Target, glycine cleavage system H protein: MQKDLLYSKSHEWARVEDEIAVVGITDFAQEQLGDITFVELPAVGDTVEAGREMGSVESVKAASELYSPVSGEVIEVNEELENAPEKVNSDPYGEGWLIRVRLTDEPAGLLSPEEYEELAKAEH

Starting nanobody, numbered sequentially along the chain: QVQLVESGGGLVQPGGRLRLSCAASGFPFIVAKRQWYRQSPGTERELVAAINTILGVTDYGDSVKGRFTISRDNAKTTVYLEMNSLKPEDTATYYCSARRLGEEYWGRGTQVTVSS

The two are predicted to dock like this:
Amino acid sequence: MQKDLLYSKSHEWARVEDEIAVVGITDFAQEQLGDITFVELPAVGDTVEAGREMGSVESVKAASELYSPVSGEVIEVNEELENAPEKVNSDPYGEGWLIRVRLTDEPAGLLSPEEYEELAKAEH
Amino acid sequence: QVQLVESGGGLVQPGGRLRLSCAASGFPFIVAKRQWYRQSPGTERELVAAINTILGVTDYGDSVKGRFTISRDNAKTTVYLEMNSLKPEDTATYYCSARRLGEEYWGRGTQVTVSS
């Protein structure tokens, strides 16, 4: 668990610095999904909305939707995941990042690290 | 052949309860996103409840929040919709669905009628 992040109930994290948020999935989510084989991300220039589906992730055992924790415009996507989706498993908070978003609103309704830890433990 | 089969529908009085089941078969992998929709004549289908069967995340339509509960039994590849405090407005055909990578699979539906 990373202490400088905010978390969604659907297991995405956001690192917010000024008007930019970096988004990924949590260590809990990647463990539950298993070995990631494919990610489908929005394109640069797309709009994402907090709590709305923005893409999907596929593992050897399952497929699951991705939801944006924040609202704004996508300004960068992690293109390394096209060839190396396993980075989501090995470094979910670093090299496994998914998108960068220029925020249109301050993030709201997200969980603190402590709140997220309680949520993840209860769902396990 | 992939199949979703709903069961448990029927006629019930206002204030009553029903439990719907949706059994999945023929899928070569786990489809995590499972949903219940409903449709009354002359209306569009509306989302009732959703569950991610891997991550445990649930969501509910505003009109059923607090009254309906979605759950899963992964050993049986089945999801359930527990419906309590039923109202005449809940009368509809209930459909289960499964969604993977933009593909949506649908059951044939089960009728729920709440008569006053």

Nothing here is measured: every structure and outcome is a computed prediction.

## Variant 1: Leu55→Val

If Leu55→Val is introduced into the binder, predicted binding weakens. In CDR2, Leu55 rests against the target's His11, Ala29 and Gln32, whereas the valine variant has no reliably modelled binding position. Valine branches right beside the backbone, a shape that may fit this spot poorly. The starting design remains the parent sequence, the best so far, on which the next variant is built.

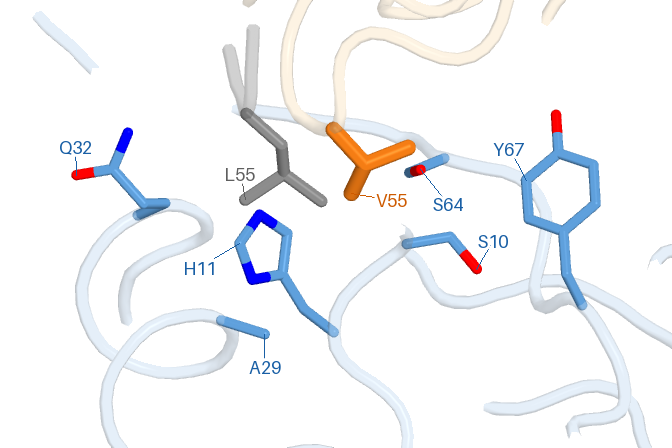
Leu55→Val near target His11, Ala29 and Gln32, with the old side chain gray, the new one orange and target residues blue. Dashes in these pictures mark polar contacts in a single prediction; the text counts only contacts that most of the models share.

## Variant 2: Ala32→Phe

Bearing the Ala32→Phe swap, the binder is predicted to bind less strongly. Ala32, in CDR1, only grazes target Ala63, and with phenylalanine the complex cannot be modelled with confidence. There is probably too little room for a ring beside this target strand. Ala32 stays.

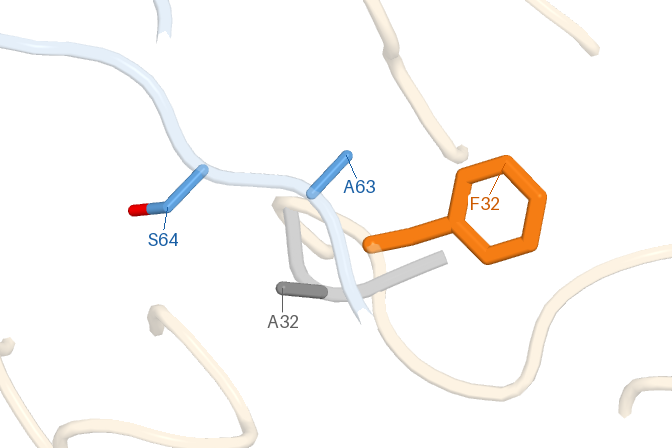
Ala32→Phe beside target Ala63 and Ser64.

## Variant 3: Phe29→Leu/Lys33→Arg/Arg100→Leu

For Phe29→Leu/Lys33→Arg/Arg100→Leu, the prediction is an improvement on the parent sequence. In CDR1, Phe29 only brushes target Lys61, while Leu29 settles against target Glu58, Lys61 and Ala62. Arg33 leans on target Glu65, as the lysine does. In CDR3, position 100 trades a salt bridge with target Glu58 for a faint touch on Ala63.

Binder Ile30 and Ala32 also gain backbone hydrogen bonds to the backbone of target Ala63, and Ile30 meets target Ala62. Closer pairing with this strand may explain the gain, though no single swap can be credited. All three carry forward.

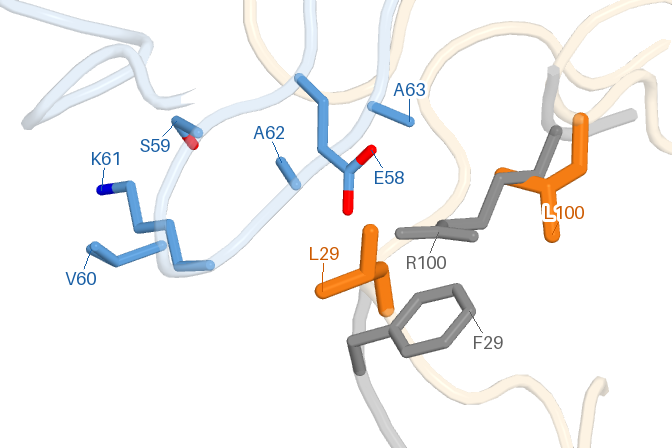
Phe29→Leu and Arg100→Leu with the target stretch from Glu58 to Ala63.

## Variant 4: Leu55→Ala

If Leu55→Ala goes ahead, the variant is expected to roughly match the parent sequence. Position 55 leaves target His11, Ala29 and Gln32 for Ser10 and Tyr67, and binder Ile54 loses target Gln32 and Ala62. New polar contacts may compensate: binder Arg33 forms a salt bridge with target Glu65, and binder Asn52 a hydrogen bond with target Tyr67. The parent sequence keeps leucine.

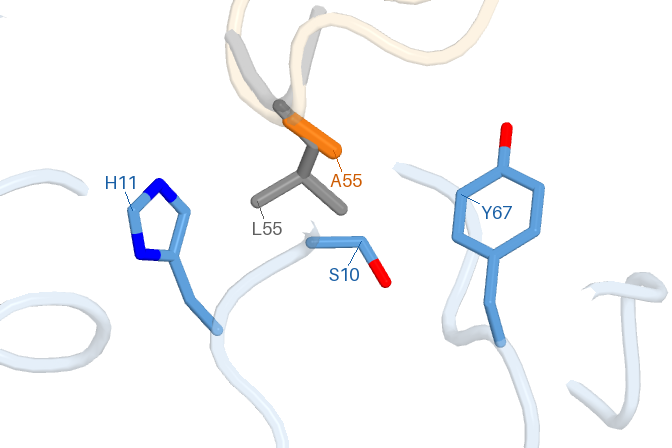
Leu55→Ala near target Ser10, His11 and Tyr67, with the old binder laid onto the new pose.

## Variant 5: Pro28→Asp/Leu29→Asp/Arg33→Lys

If Pro28→Asp/Leu29→Asp/Arg33→Lys is introduced, modelled binding weakens. Within CDR1, position 28 has no lasting target contact either way, Asp29 keeps just a trace of contact with target Lys61, and Lys33 only skims target Glu65 and Tyr67. Replacing leucine with a carboxylate near target Glu58 plausibly costs packing and adds repulsion, but the swaps are not separated here. None is kept.

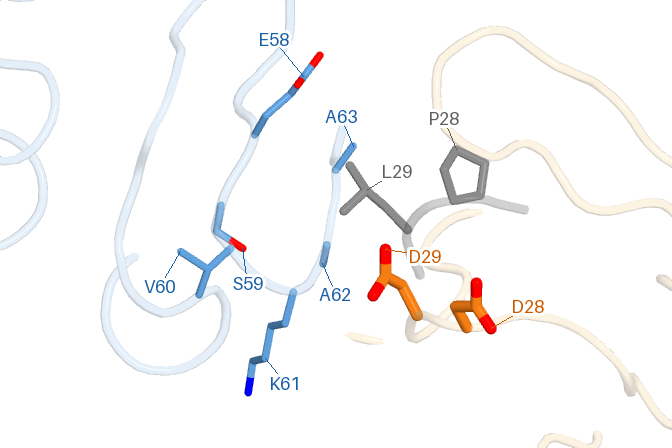
Pro28→Asp and Leu29→Asp with target Glu58 through Ala63.

## Variant 6: Leu55→Ile

With Leu55→Ile, the binder is predicted to bind far less strongly. Leucine's fit against target His11, Ala29 and Gln32 gives way to an uncertain placement of the binder. Isoleucine matches leucine in size but, like valine, branches at the β-carbon, which suggests that shape is the trouble in both. Leu55 stays.

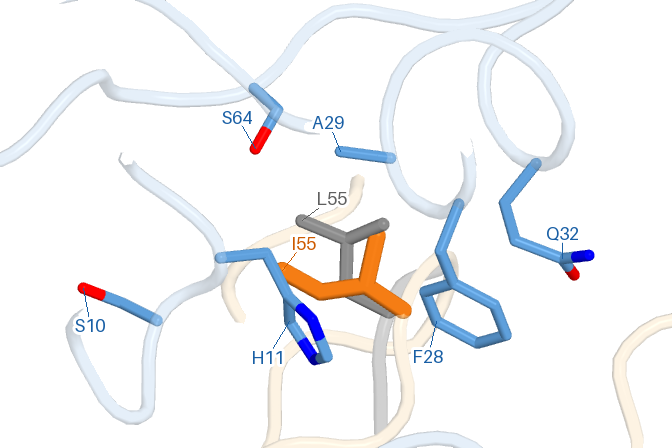
Leu55→Ile among target His11, Phe28, Ala29 and Gln32.

## Variant 7: Leu100→Thr

For Leu100→Thr, the prediction is essentially no change from the parent sequence. Either side chain makes only glancing contact with target Ala63, so there seems little to lose at this CDR3 position in the current arrangement. Binder Arg99 stops resting on target Glu65, at no evident cost. Leu100 is retained.

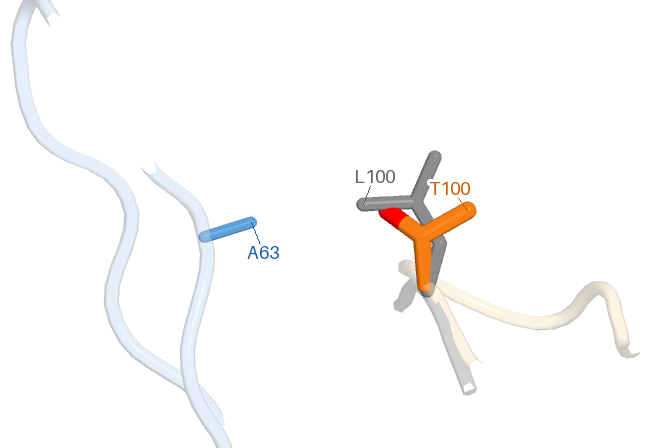
Leu100→Thr beside target Ala63.

## Variant 8: Ala32→Gln

If Ala32→Gln goes ahead, the parent sequence is predicted to be by far the better binder. Ala32 lies against target Ser64 and shares a backbone hydrogen bond with target Ala63, while the glutamine variant yields no dependable complex. A polar and an aromatic replacement both lose, suggesting that this close approach needs a small side chain. Alanine stays.

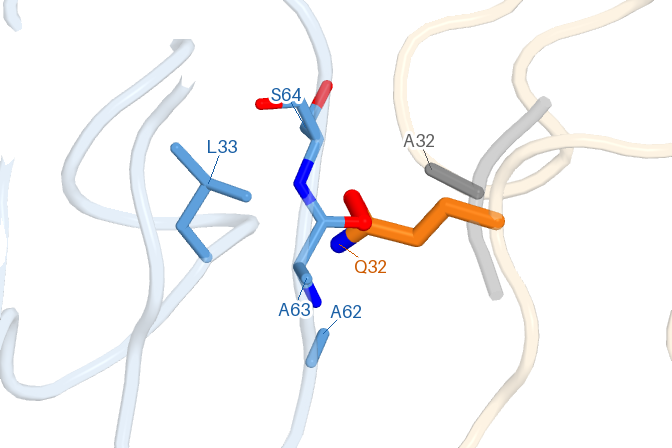
Ala32→Gln with target Leu33, Ala62, Ala63 and Ser64.

## Variant 9: Val57→Pro

If Val57→Pro is introduced, predicted binding stays about the same. This CDR2 position shifts from target Lys9 to Ser10 and His11. Binder Leu55 gains a backbone hydrogen bond to target His11, while binder Arg99 loses its packing on target Glu65. The loop appears to accept proline's rigid ring without profiting from it, and Val57 remains.

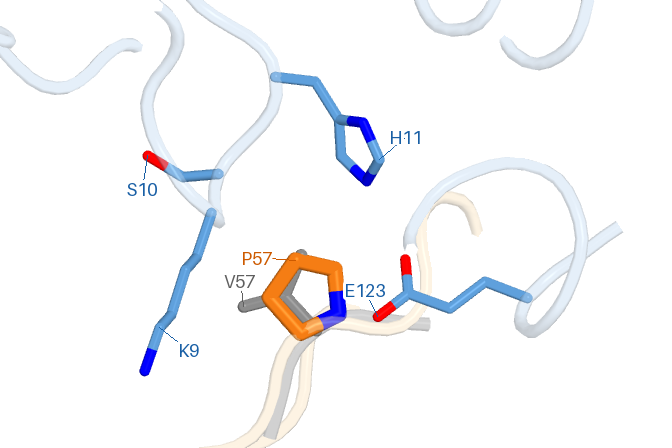
Val57→Pro near target Lys9, Ser10 and His11.

## Variant 10: Leu55→Tyr/Gly56→Arg/Leu101→Ile

Bearing Leu55→Tyr/Gly56→Arg/Leu101→Ile, the binder has roughly unchanged predicted strength. Tyr55 keeps leucine's partners and adds target Leu33. Arg56 hydrogen-bonds to the backbone of target Glu123, which glycine hardly reaches. In CDR3, Ile101 only brushes target Glu58 and Ala63, where leucine sits firmly on Ala63. Gains and losses may cancel, and the parent sequence stands.

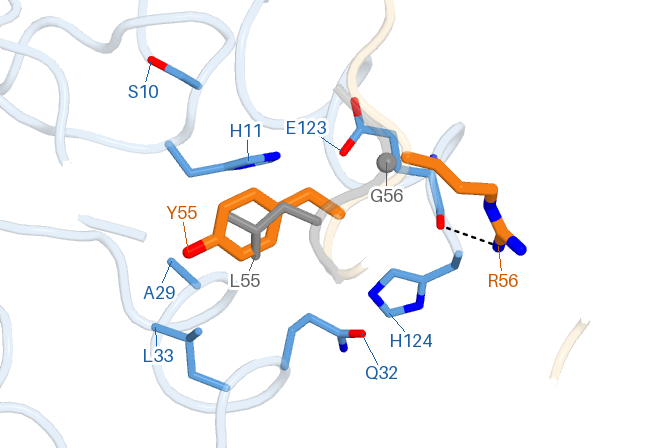
Leu55→Tyr and Gly56→Arg with target His11, Ala29, Gln32, Leu33 and Glu123.

## Variant 11: Leu101→Ile

For Leu101→Ile alone, the prediction is an improvement on the parent sequence. Residue 101 moves from target Ala63 to Gly55 and makes a backbone hydrogen bond to target Glu65. Binder Leu100 now lies against target Ala63 and Ser64. Binder Arg33 and Arg99 lose their packing on target Glu65, but Arg99 gains a salt bridge to it.

Isoleucine's shape seems to reseat CDR3 across the target's strands. Its new contacts are absent in variant 10, so the accompanying CDR2 swaps may have masked the benefit. Ile101 carries forward.

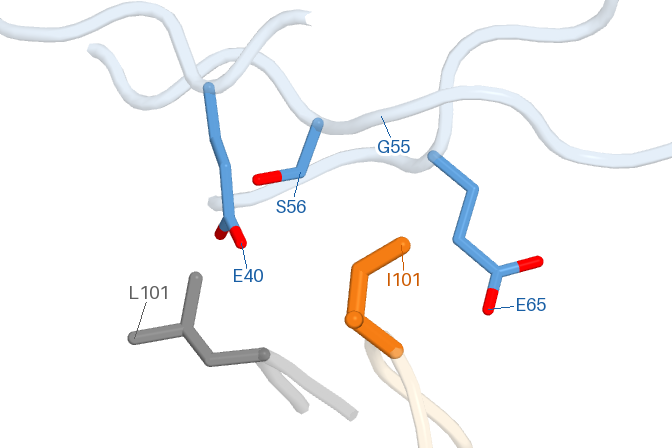
Leu101→Ile near target Glu40, Gly55, Ser56 and Glu65, with the old binder laid onto the new pose.

## Variant 12: Val31→Ile/Asn52→Lys/Val57→Lys

If Val31→Ile/Asn52→Lys/Val57→Lys goes ahead, the parent sequence is expected to remain much the stronger binder. In the parent, Val31 grazes target Ala63, Asn52 hydrogen-bonds to target Ser64, and Val57 rests on target Lys9 and Ser10. The variant cannot be placed reliably. A long, charged lysine may be unable to replace asparagine's short hydrogen bond, though any of the swaps could be responsible. All are dropped.

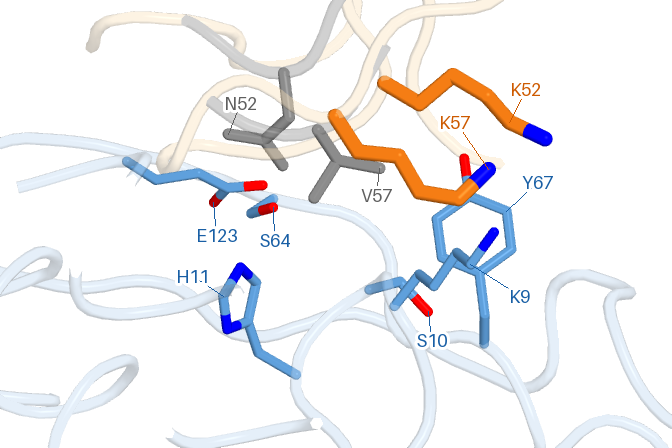
Asn52→Lys and Val57→Lys with target Lys9, Ser10, Ser64 and Tyr67.

## Variant 13: Leu55→Arg

If Leu55→Arg is introduced, predicted binding weakens sharply. Arginine abandons target His11, Ala29 and Gln32 to lie on Ser10 and Tyr67, forming a salt bridge with target Glu12 and hydrogen bonds to the target backbone at Ser10 and Glu65. Binder Arg33 and Asn52 gain polar contacts too. However, binder Ile54 loses target Gln32 and Ala62, and binder Leu100 loses target Ala63. The new bonds, which compete with water, apparently cannot repay the lost packing. Leu55 stays.

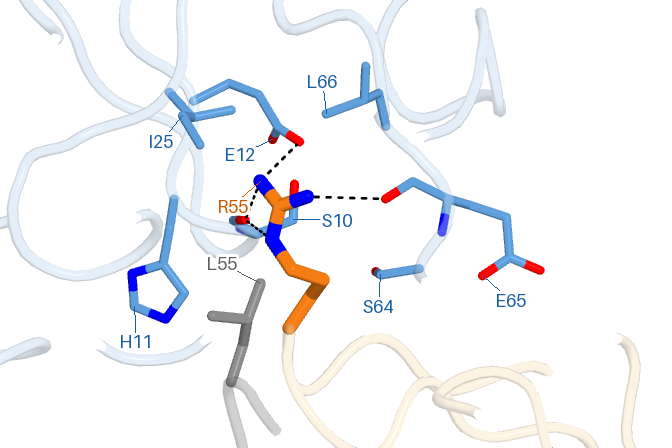
Leu55→Arg with target Ser10, His11, Glu12 and Glu65.

## Variant 14: Leu29→Asn

Carrying Leu29→Asn, the binder is predicted to bind much less strongly. Asparagine holds on to target Lys61 but loses Glu58. CDR3 loosens as well: Leu100 leaves target Ser64, and Ile101 loses its backbone hydrogen bond to target Glu65. Leucine probably covers the carbon stems of the target's charged side chains better than a polar amide can, steadying the wider interface. It is kept.

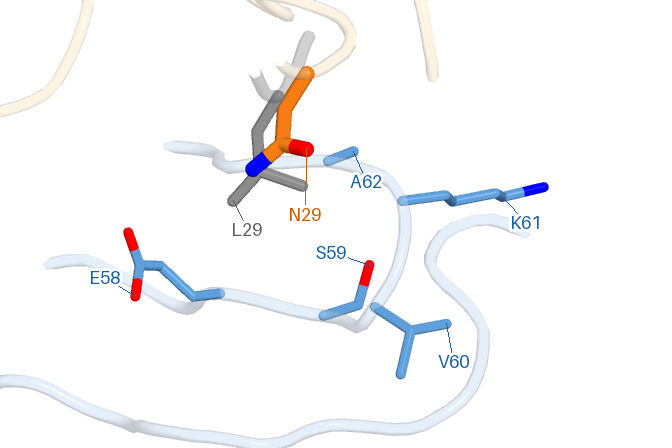
Leu29→Asn with target Glu58 through Ala62.

## Variant 15: Arg99→Lys

For Arg99→Lys, the prediction is a gain over the parent sequence. Lysine preserves the CDR3 salt bridges to target Glu53 and Glu65. Binder Leu100 adds target Ser56 and binder Ile101 adds target Met54, while binder Val57 loses target Ser10. The smaller charged group may let the loop sit closer. Lys99 carries forward.

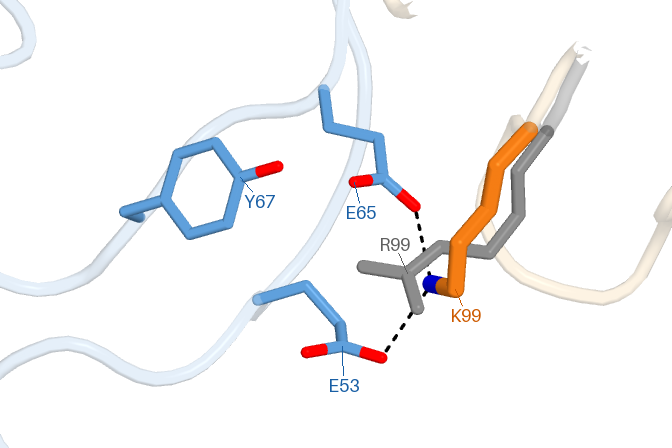
Arg99→Lys with target Glu53, Glu65 and Tyr67.

## Variant 16: Leu29→Ile/Ile30→Phe/Ile101→Val

If Leu29→Ile/Ile30→Phe/Ile101→Val goes ahead, the parent sequence is predicted to bind far better than the variant. Position 29 slides from target Glu58 and Lys61 to Ala62 and Ala63, while Phe30 preserves isoleucine's contacts. Val101 loses target Glu53, Met54, Gly55 and the hydrogen bond to Glu65, merely skimming Glu40 and Ser56. Binder Leu100 also comes off target Ser56, Ala63 and Ser64. The loosened CDR3 is a likely cause, but no swap is isolated, and none is kept.

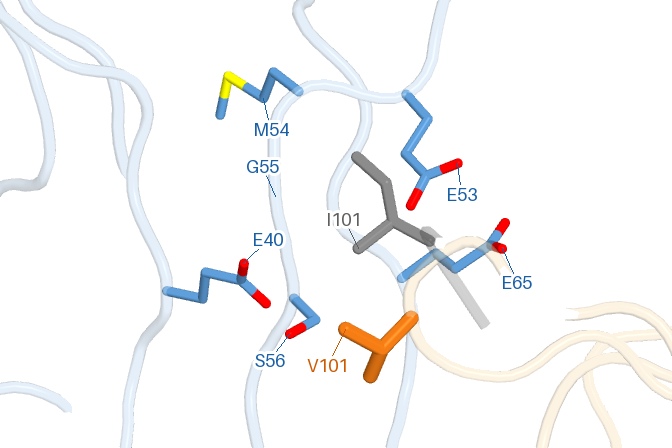
Ile101→Val with target Glu40, Glu53 through Ser56, and Glu65.

## The resulting design

The best design is variant 15: QVQLVESGGGLVQPGGRLRLSCAASGFPLIVARRQWYRQSPGTERELVAAINTILGVTDYGDSVKGRFTISRDNAKTTVYLEMNSLKPEDTATYYCSAKLIGEEYWGRGTQVTVSS

It carries Phe29→Leu/Lys33→Arg/Arg99→Lys/Arg100→Leu/Leu101→Ile and is predicted to bind far better than the start, with a confidently modelled interface.

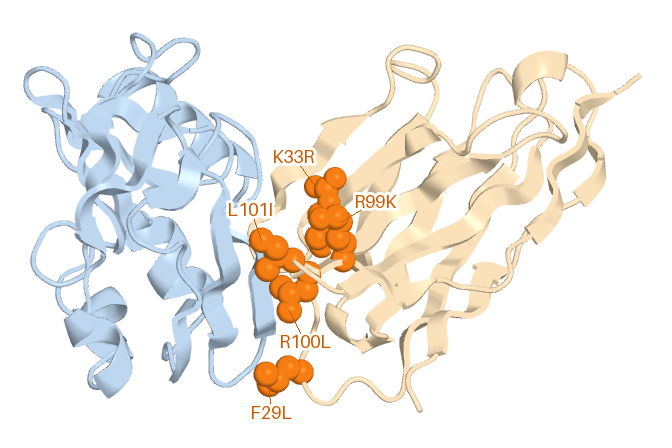
The final complex, target pale blue and binder pale orange, with side chains that differ from the start as orange spheres.

## What this target wants

The predictions favor a CDR1 that pairs backbone to backbone with the target, Ile30 bonding to target Lys61 and Ala63, and Ala32 to target Ala63. Binder position 32 does best small, without the bulk of phenylalanine or glutamine. Position 29 favors leucine against target Glu58 and Lys61, and both variants with a polar residue there lose ground.

In CDR2, the favored design keeps Asn52 bonded to target Ser64, with nonpolar Ile54 and Leu55 against the helix around target Gln32. Position 55 tolerates alanine, and tyrosine in one combination, but β-branched residues and arginine are best avoided.

In CDR3, the predictions favor a positive charge at 99, lysine over arginine, bridging target Glu53 and Glu65, followed by Leu100 and Ile101 lying across the target's strands. Extra salt bridges are no sure gain when they cost packing: the modelled improvements come with all three loops seated closely.